Client: A histidine sits on a strand of Ribonuclease HII from Actinomycetota, in the site this nanobody is modelled against.

The target is: MAPRVTPTLDVEQACWDSGESIICGLDEVGRGAWAGPATMAAVVPGRTFIEGVRDSKQLSPAARIRALESVKGWAVAIGIGHASPQECDELGMTAALRVAGLRALAEVEAQGFIPDRILLDGSHDFLRLGSRVTTIVKGDTTSLSIAAASVVAKVTRDAIMTAEAENFPPYGFEGNKGYAAPVHQMALAGYGPTTIHRRSWSFMDDIPWRDLLPPPGRLL

The starting nanobody is: QVQLQESGGGLVQPGGSLRLSCTASESIEKFYYMGWYRQISGKERELVARIIILIDFIDYSDSVKGRFTITRDNTKNTVYLQMNSLKRGDTAVYYCNAAPPGFFGNEEIWGQGTQVTVSS

The two are predicted to dock like this:
Amino acid sequence: MAPRVTPTLDVEQACWDSGESIICGLDEVGRGAWAGPATMAAVVPGRTFIEGVRDSKQLSPAARIRALESVKGWAVAIGIGHASPQECDELGMTAALRVAGLRALAEVEAQGFIPDRILLDGSHDFLRLGSRVTTIVKGDTTSLSIAAASVVAKVTRDAIMTAEAENFPPYGFEGNKGYAAPVHQMALAGYGPTTIHRRSWSFMDDIPWRDLLPPPGRLL
Amino acid sequence: QVQLQESGGGLVQPGGSLRLSCTASESIEKFYYMGWYRQISGKERELVARIIILIDFIDYSDSVKGRFTITRDNTKNTVYLQMNSLKRGDTAVYYCNAAPPGFFGNEEIWGQGTQVTVSS
Repeated sequence: MAPRVTPTLDVEQACWDSGESIICGLDEVGRGAWAGPATMAAVVPGRTFIEGVRDSKQLSPAARIRALESVKGWAVAIGIGHASPQECDELGMTAALRVAGLRALAEVEAQGFIPDRILLDGSHDFLRLGSRVTTIVKGDTTSLSIAAASVVAKVTRDAIMTAEAENFPPYGFEGNKGYAAPVHQMALAGYGPTTIHRRSWSFMDDIPWRDLLPPPGRLL
Repeated sequence: QVQLQESGGGLVQPGGSLRLSCTASESIEKFYYMGWYRQISGKERELVARIIILIDFIDYSDSVKGRFTITRDNTKNTVYLQMNSLKRGDTAVYYCNAAPPGFFGNEEIWGQGTQVTVSS
């Protein structure tokens, strides 16, 4: 049983108390999807607590939208970065997440905010930005800035996949968001991968299309 | 195929104003984002302002905050860039930019650019 946890600004406050003025929380979505981007969000938090923001996986779809609106009014800056399916194929997932994360941070920096401290969800610093990065296991349950980043990333990527469903109707992206699902597997078997599928991945071994298409990320 | 039609560039004095318009050939309601980049002579193209349409979020570069305002009119498939308090450093070619559905992993759509010149 995993109790519902409300993140706080305690980690952020400790950073501010130590003289670090620009704190940025980062989280990703889409690492395991067969189609679509890997998405990172970066959030520079407001100085006050806000209600209704927690790990995006603990929020209903409607609650996620409300949380996003709260984050937009509260955050000092928001950055969003993506790695394309082609980049996921060419670089591998760890390097693709680094690219997406650096893109999200670049957007925060373009808004005038250079992070003194980066709070990265998880146990592995894939950003390779040195001592500025603090990893926090299940950080989206403890850090309000990471939780806010989780909401921004999730709502953004879900909206992207819902829009892509209009271009690729048989794959069920509006529901499965590019992840494995029976309708997704059937569409792959019948129609093959789309331009937004991660074609280097093992799901391609189970469909009759792998050897009939050019290698992913390369054109003849 | 989505096309973008830009208008509104020109010559203006320092401290003056211009309004750029960019109209898409189809509905922009489902675009990922739409906005403006600029290329100052001798520099790389840089973000000015954009609307991340799918989450209704507006992103401004630091250099234009408080002076430029981006808005959209879905009924006209158009985004506008209101540029106030223009400075000589704002002289650039301004490009409309959009990411329609089906884009991800492919090419963004770019306009042909419109010159803005801030000069006495």

How do they meet?

Consultant: All structures and binding effects here are computed, not measured. Numbering runs sequentially along each chain, without an antibody scheme. The histidine is target His82, part of a patch covered by the binder's CDR3 Phe104. CDR2 lays hydrophobic side chains across target helices and a strand, while binder Lys30 and Arg50 form salt bridges with target Glu166 and Glu107, respectively.

Client: What does p.Leu54Met do in CDR2?

Consultant: It is predicted to be neutral, so leucine stays. Both side chains rest on the target's helical Ala159 and Ile160, suggesting that similarly sized hydrophobic groups serve equally there.

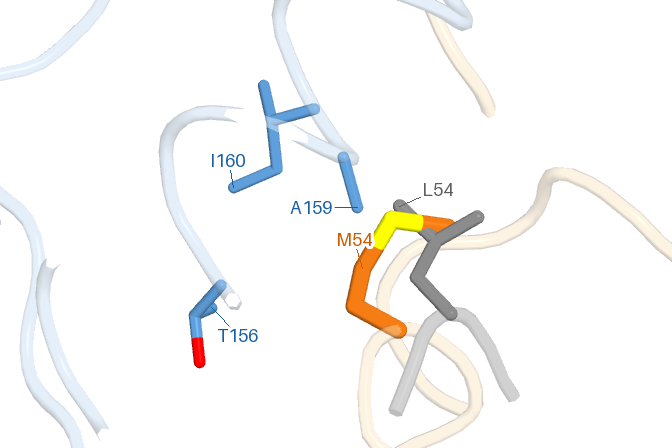
The p.Leu54Met mutation, with the old side chain gray, the new one orange, and target Thr156, Ala159 and Ile160 blue. The close-ups each come from a single predicted structure, whose polar contacts are dashed; the text goes by what most predictions agree on, which may be fewer bonds.

Client: And p.Arg50Pro, p.Phe57Arg, p.Asp59Thr and p.Gly105Ser together?

Consultant: That design scores far below the start. Pro50 loses the salt bridge to target Glu107, Arg57 keeps target Ile78 but leaves Lys72, and Thr59 touches target Gln111 without the former hydrogen bond. These CDR2 losses probably outweigh Ser105's new hydrogen bond to target Thr195.

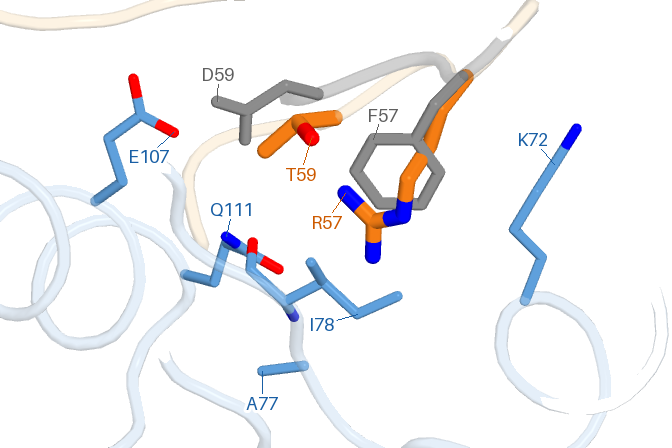
The p.Phe57Arg and p.Asp59Thr mutations beside target Lys72, Ile78, Glu107 and Gln111.

Client: What about p.Lys30Arg, p.Arg50Pro, p.Leu54Ile and p.Pro101Leu?

Consultant: They are predicted to be strongly deleterious. No reliable binding arrangement emerges, so the new contacts are unknown. Proline cannot replace Arg50's charge pairing with target Glu107 and may distort the binder's backbone, but its share of the damage is not isolated.

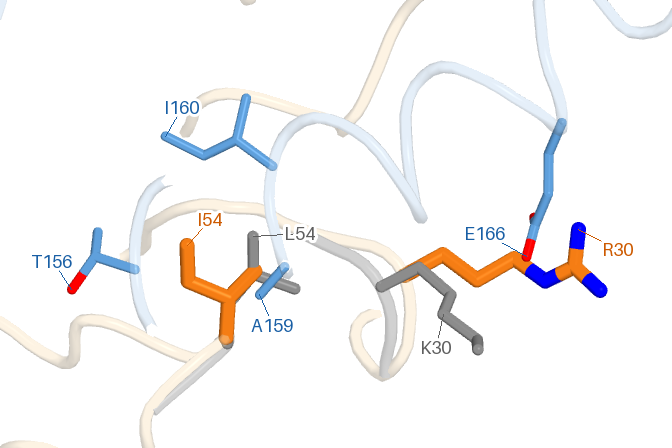
The p.Leu54Ile and p.Lys30Arg mutations overlaid on the earlier pose, with target Ala159, Ile160 and Glu166.

Client: How does p.Ile55Val fare?

Consultant: It gives a poorer predicted binder. This CDR2 residue keeps target Leu68, Thr156 and its backbone hydrogen bond to Lys72, and even adds Val155. The contacts don't explain the decline; perhaps isoleucine's extra carbon fills the space better.

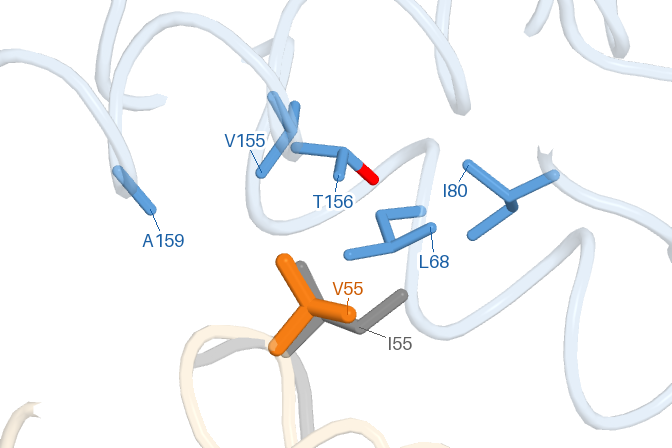
The p.Ile55Val mutation among target Leu68, Ile80, Val155 and Thr156.

Client: Suppose we combine p.Tyr32Trp, p.Arg50Gly, p.Phe57Asp and p.Gly102Glu.

Consultant: The set is predicted to destabilize the complex greatly, leaving the binder's placement uncertain. Binder Tyr32 and Gly102 originally hydrogen-bond to target Glu164, Arg50 pairs with Glu107, and Phe57 covers Ile78. Adding two acids and removing a base plausibly suits this acid-bearing surface badly.

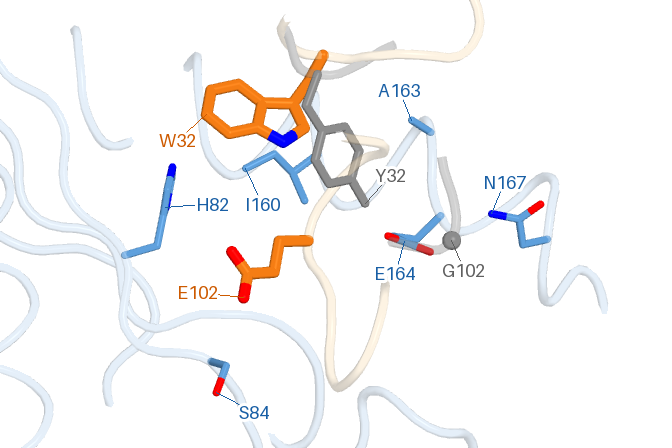
The p.Tyr32Trp and p.Gly102Glu mutations overlaid on the earlier pose, with target His82, Ile160 and Glu164.

Client: What happens with p.Phe57Tyr?

Consultant: It is predicted to be beneficial and becomes the working design. The CDR2 ring still lies against target Lys72 and Ile78, and the residue now hydrogen-bonds to the backbone of Ile78, on the strand. Gaining a polar contact without sacrificing packing is the likely advantage.

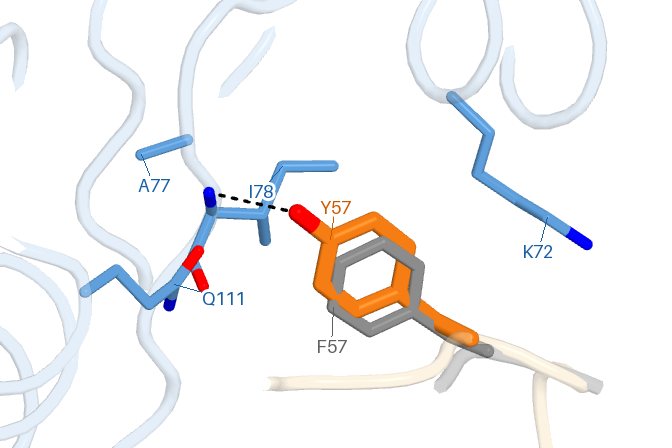
The p.Phe57Tyr mutation beside target Lys72, Ala77, Ile78 and Gln111.

Client: And p.Tyr57Glu at that same position?

Consultant: That is expected to be a much weaker binder. Tyrosine's packing and hydrogen bond disappear, and the nanobody sits differently, with Glu57 just grazing target Arg98 and Arg128. A carboxylate seems a poor substitute against the nonpolar side chain of target Ile78.

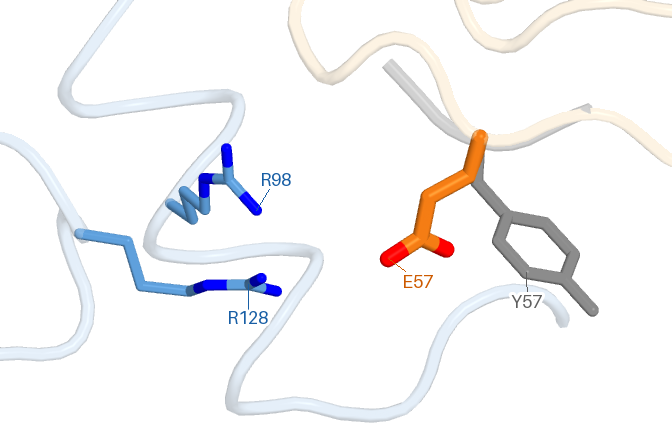
The p.Tyr57Glu mutation near target Arg98 and Arg128, with the old binder overlaid on the new pose.

Client: What does p.Gly105Pro do in CDR3?

Consultant: It scores below the working design. Glycine brushes the target's loop residues Thr195 and Ile196, whereas proline makes no lasting contact. So little is lost that the cause may instead be proline restricting this version of CDR3.

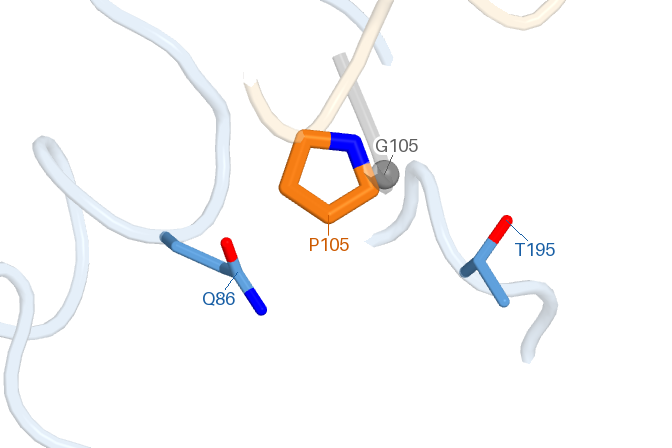
The p.Gly105Pro mutation with target Gln86 and Thr195.

Client: How about p.Tyr33Ser, p.Pro101Thr and p.Phe103Tyr?

Consultant: Together they are predicted to stabilize the complex, and all three enter the working design. In CDR3, Phe103 only skims target Glu164; Tyr103 hydrogen-bonds to it and settles against Pro37, His82, Ser84, Pro85, Ile160 and Ile196, taking over much of binder Phe104's patch. Position 33 stays off the target, and 101 remains marginal.

Binder Tyr32 and Tyr57 gain hydrogen bonds to target His82 and Gln111, respectively, while binder Asp59 loses its bond to Gln111 and Ile52 leaves target Ile80. Tyr103 looks influential, offering a ring for the patch and a hydroxyl for the acid, but no design isolates it.

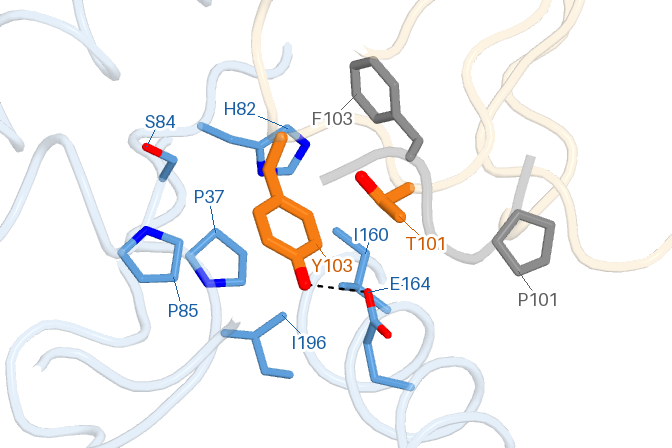
The p.Phe103Tyr and p.Pro101Thr mutations near target Pro37, His82, Ile160 and Glu164, with the old binder overlaid on the new pose.

Client: What follows from p.Lys30Arg, p.Tyr57Arg, p.Thr101Ser and p.Phe104Met?

Consultant: A far poorer predicted binder, with no dependable pose. Two contacting rings go: Tyr57 from the target's strand, and Phe104 from target Ser84, Pro85 and Ile196. Arg57 might also be repelled by target Lys72, though the four effects cannot be separated.

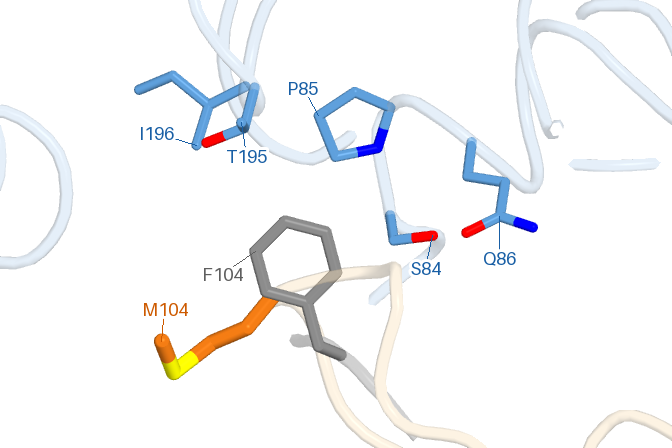
The p.Phe104Met mutation beside target Ser84, Pro85 and Ile196.

Client: And p.Phe104Thr by itself?

Consultant: It scores level with the working design, which keeps phenylalanine. Threonine gives up target Ser84, Pro85 and Ile196, and binder Lys30 loses its packing against target Glu166. With Tyr103 covering the patch, the neighbouring ring appears dispensable.

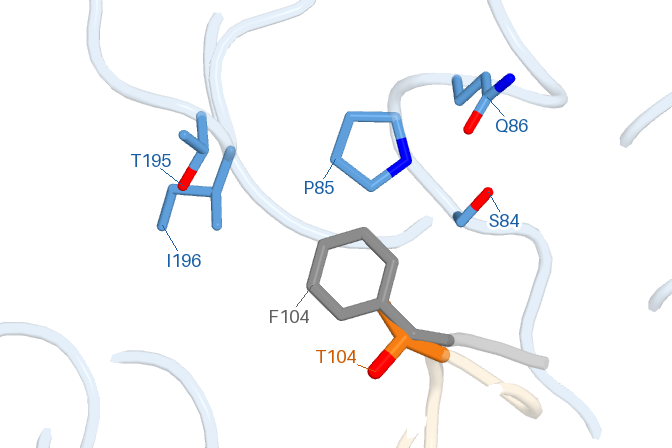
The p.Phe104Thr mutation with target Ser84, Pro85, Thr195 and Ile196.

Client: Take p.Tyr32His, p.Tyr57Gln, p.Asp59Lys and p.Phe104Lys.

Consultant: The combination is predicted to be highly deleterious. The binder shifts, its Leu54 sliding from target Ala159 and Ile160 to Val155 and Thr156. His32 scarcely reaches target His82, and Lys59 leaves target Gln111. Gln57 retains the backbone bond to target Ile78, and Lys104 gains a salt bridge with target Glu164, but these polar contacts apparently cannot make up for the lost aromatic packing.

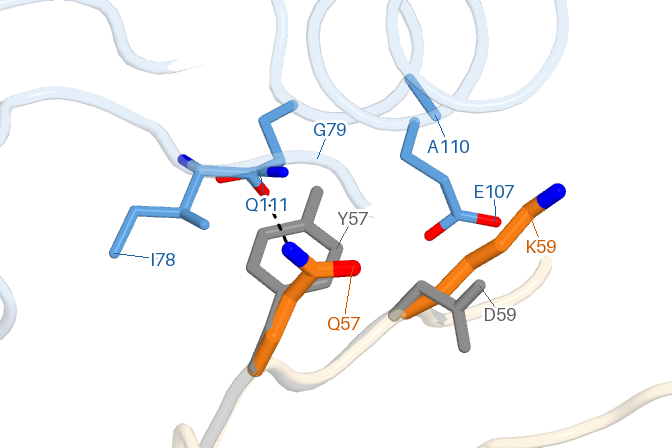
The p.Tyr57Gln and p.Asp59Lys mutations near target Ile78, Glu107, Ala110 and Gln111, with the old binder overlaid on the new pose.

Client: What of p.Glu29Tyr, p.Tyr57Phe and p.Thr101Pro?

Consultant: This design scores far below the working design and cannot be placed with confidence. Phe57 lacks the hydroxyl for hydrogen bonding to target Ile78 and Gln111. Yet Phe57 and Pro101 both occur in the starting binder, and Glu29 has no regular target partner, so the contacts leave the size of the drop unexplained.

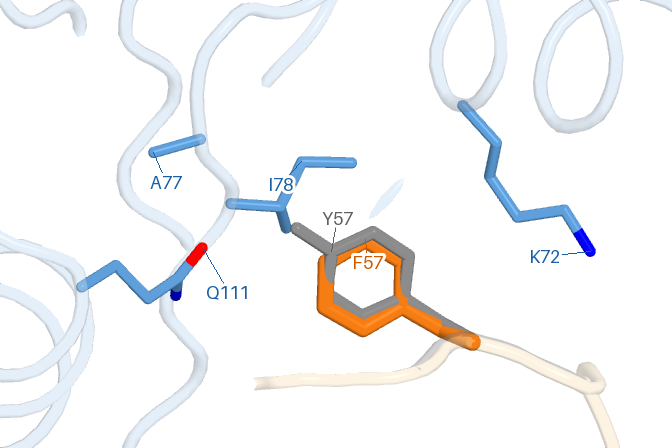
The p.Tyr57Phe mutation overlaid on the earlier pose, with target Lys72, Ile78 and Gln111.

Client: And p.Tyr32Phe, p.Leu54Gly, p.Thr101Ile and p.Tyr103Thr?

Consultant: They are predicted to destabilize the complex severely. Thr103 abandons the target's His82 patch, Phe32 touches that histidine without a hydrogen bond, Gly54 hardly meets target Ala159, and Ile101 stays peripheral. The pose shifts, breaking binder Lys30's salt bridge and Tyr57's bond to target Gln111. Removing several supports at once probably explains it.

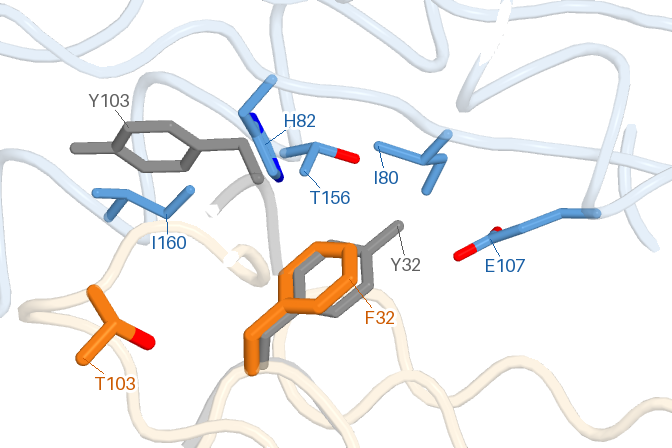
The p.Tyr103Thr and p.Tyr32Phe mutations near target Ile80, His82 and Ile160, with the old binder overlaid on the new pose.

Client: How does p.Gly105Pro behave in the present working design?

Consultant: Here it is predicted to be neutral, and glycine stays. Glycine now has no persistent contact, and proline only brushes target Ser84 and Glu87. The altered CDR3 may accommodate a rigid residue more easily than before.

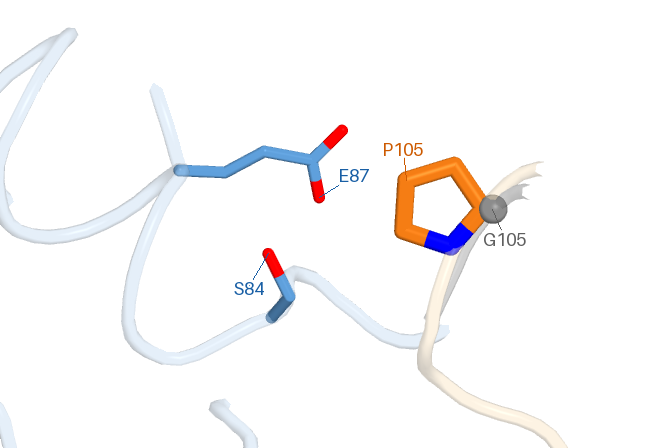
The p.Gly105Pro mutation beside target Ser84 and Glu87.

Client: What about p.Asp56Glu?

Consultant: Predicted binding is essentially unchanged, so aspartate remains. Either CDR2 residue makes a backbone hydrogen bond with target Lys72, which presumably makes side-chain length unimportant.

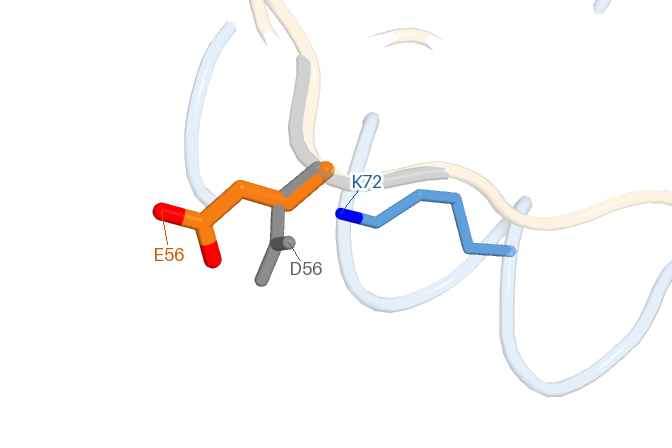
The p.Asp56Glu mutation next to target Lys72.

Client: Consider p.Glu29Ser, p.Leu54Val, p.Tyr57Asn and p.Gly105Pro.

Consultant: That is expected to be a stronger binder, and it becomes the working design. Val54 keeps target Ala159 but loses Ile160, Asn57 retains only its packing against target Lys72, Ser29 stays clear, and Pro105 makes glancing contacts. Elsewhere, binder Ile55 gains target Val155, framework Leu47 meets target Ala110, and framework Asp62 forms a backbone-to-backbone hydrogen bond with target Gln111. Some packing on target Pro85, Gly112 and Glu166 is lost.

Smaller CDR2 side chains may let their neighbours settle closer, and removing Glu29 may ease repulsion from the target's acids. No single mutation can take the credit.

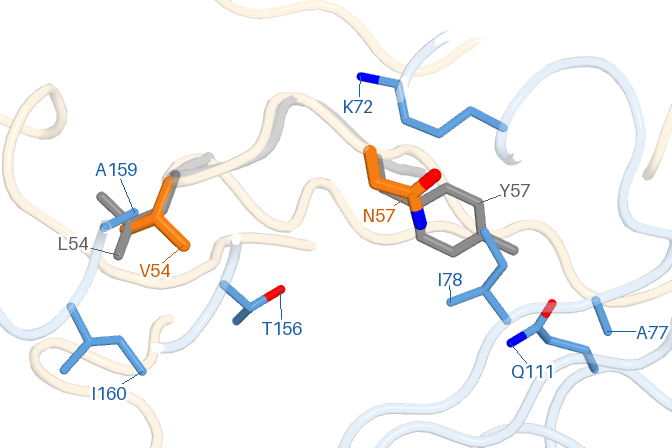
The p.Tyr57Asn and p.Leu54Val mutations with target Lys72, Ile78, Ala159 and Ile160.

Client: And p.Asn57Glu?

Consultant: It is predicted to be strongly deleterious. Asparagine lies against target Lys72, whereas glutamate yields no trustworthy pose. As with the earlier glutamate, this position seems to reject negative charge despite the nearby lysine.

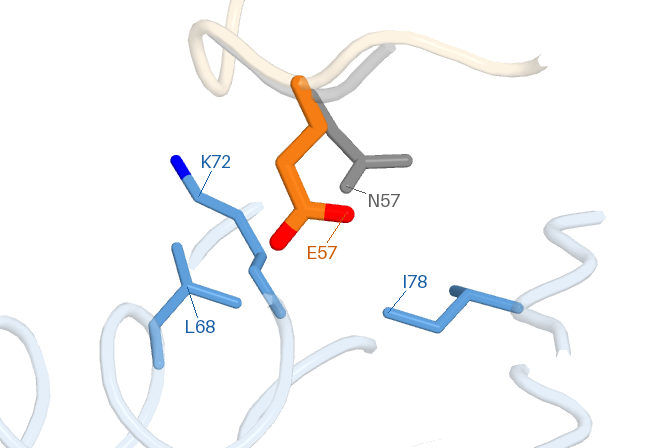
The p.Asn57Glu mutation overlaid on the earlier pose, with target Leu68, Lys72 and Ile78.

Client: Which design comes out best overall?

Consultant: The one carrying p.Glu29Ser, p.Tyr33Ser, p.Leu54Val, p.Phe57Asn, p.Pro101Thr, p.Phe103Tyr and p.Gly105Pro. It is a far better predicted binder than the start, with a confidently modelled interface.

Its sequence is: QVQLQESGGGLVQPGGSLRLSCTASESISKFYSMGWYRQISGKERELVARIIIVIDNIDYSDSVKGRFTITRDNTKNTVYLQMNSLKRGDTAVYYCNAAPTGYFPNEEIWGQGTQVTVSS

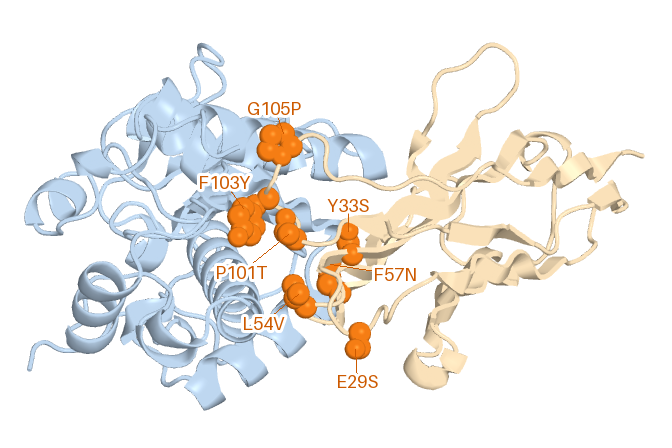
The whole final complex, with the target pale blue, the binder pale orange and side chains that differ from the start as orange spheres.

Client: So what does this target want from a binder?

Consultant: The predictions favor tyrosines at binder positions 32 and 103, packing around target His82 and Ile160 and hydrogen-bonding to His82 and Glu164, respectively. They also favor keeping positive Lys30 and Arg50 opposite target Glu166 and Glu107, although all four positions change only alongside other mutations.

In CDR2, they favor hydrophobic side chains against the target's helices: isoleucine over valine at 55, and leucine, methionine or valine at 54. Position 57 does best uncharged and polar, as tyrosine or, with its accompanying mutations, asparagine. Position 56 accepts either acid, 104 can lose its ring once Tyr103 is present, and proline at 105 depends on its surroundings. The predictions argue against an acid at 57, and against combinations that remove Arg50 or strip several aromatic contacts at once.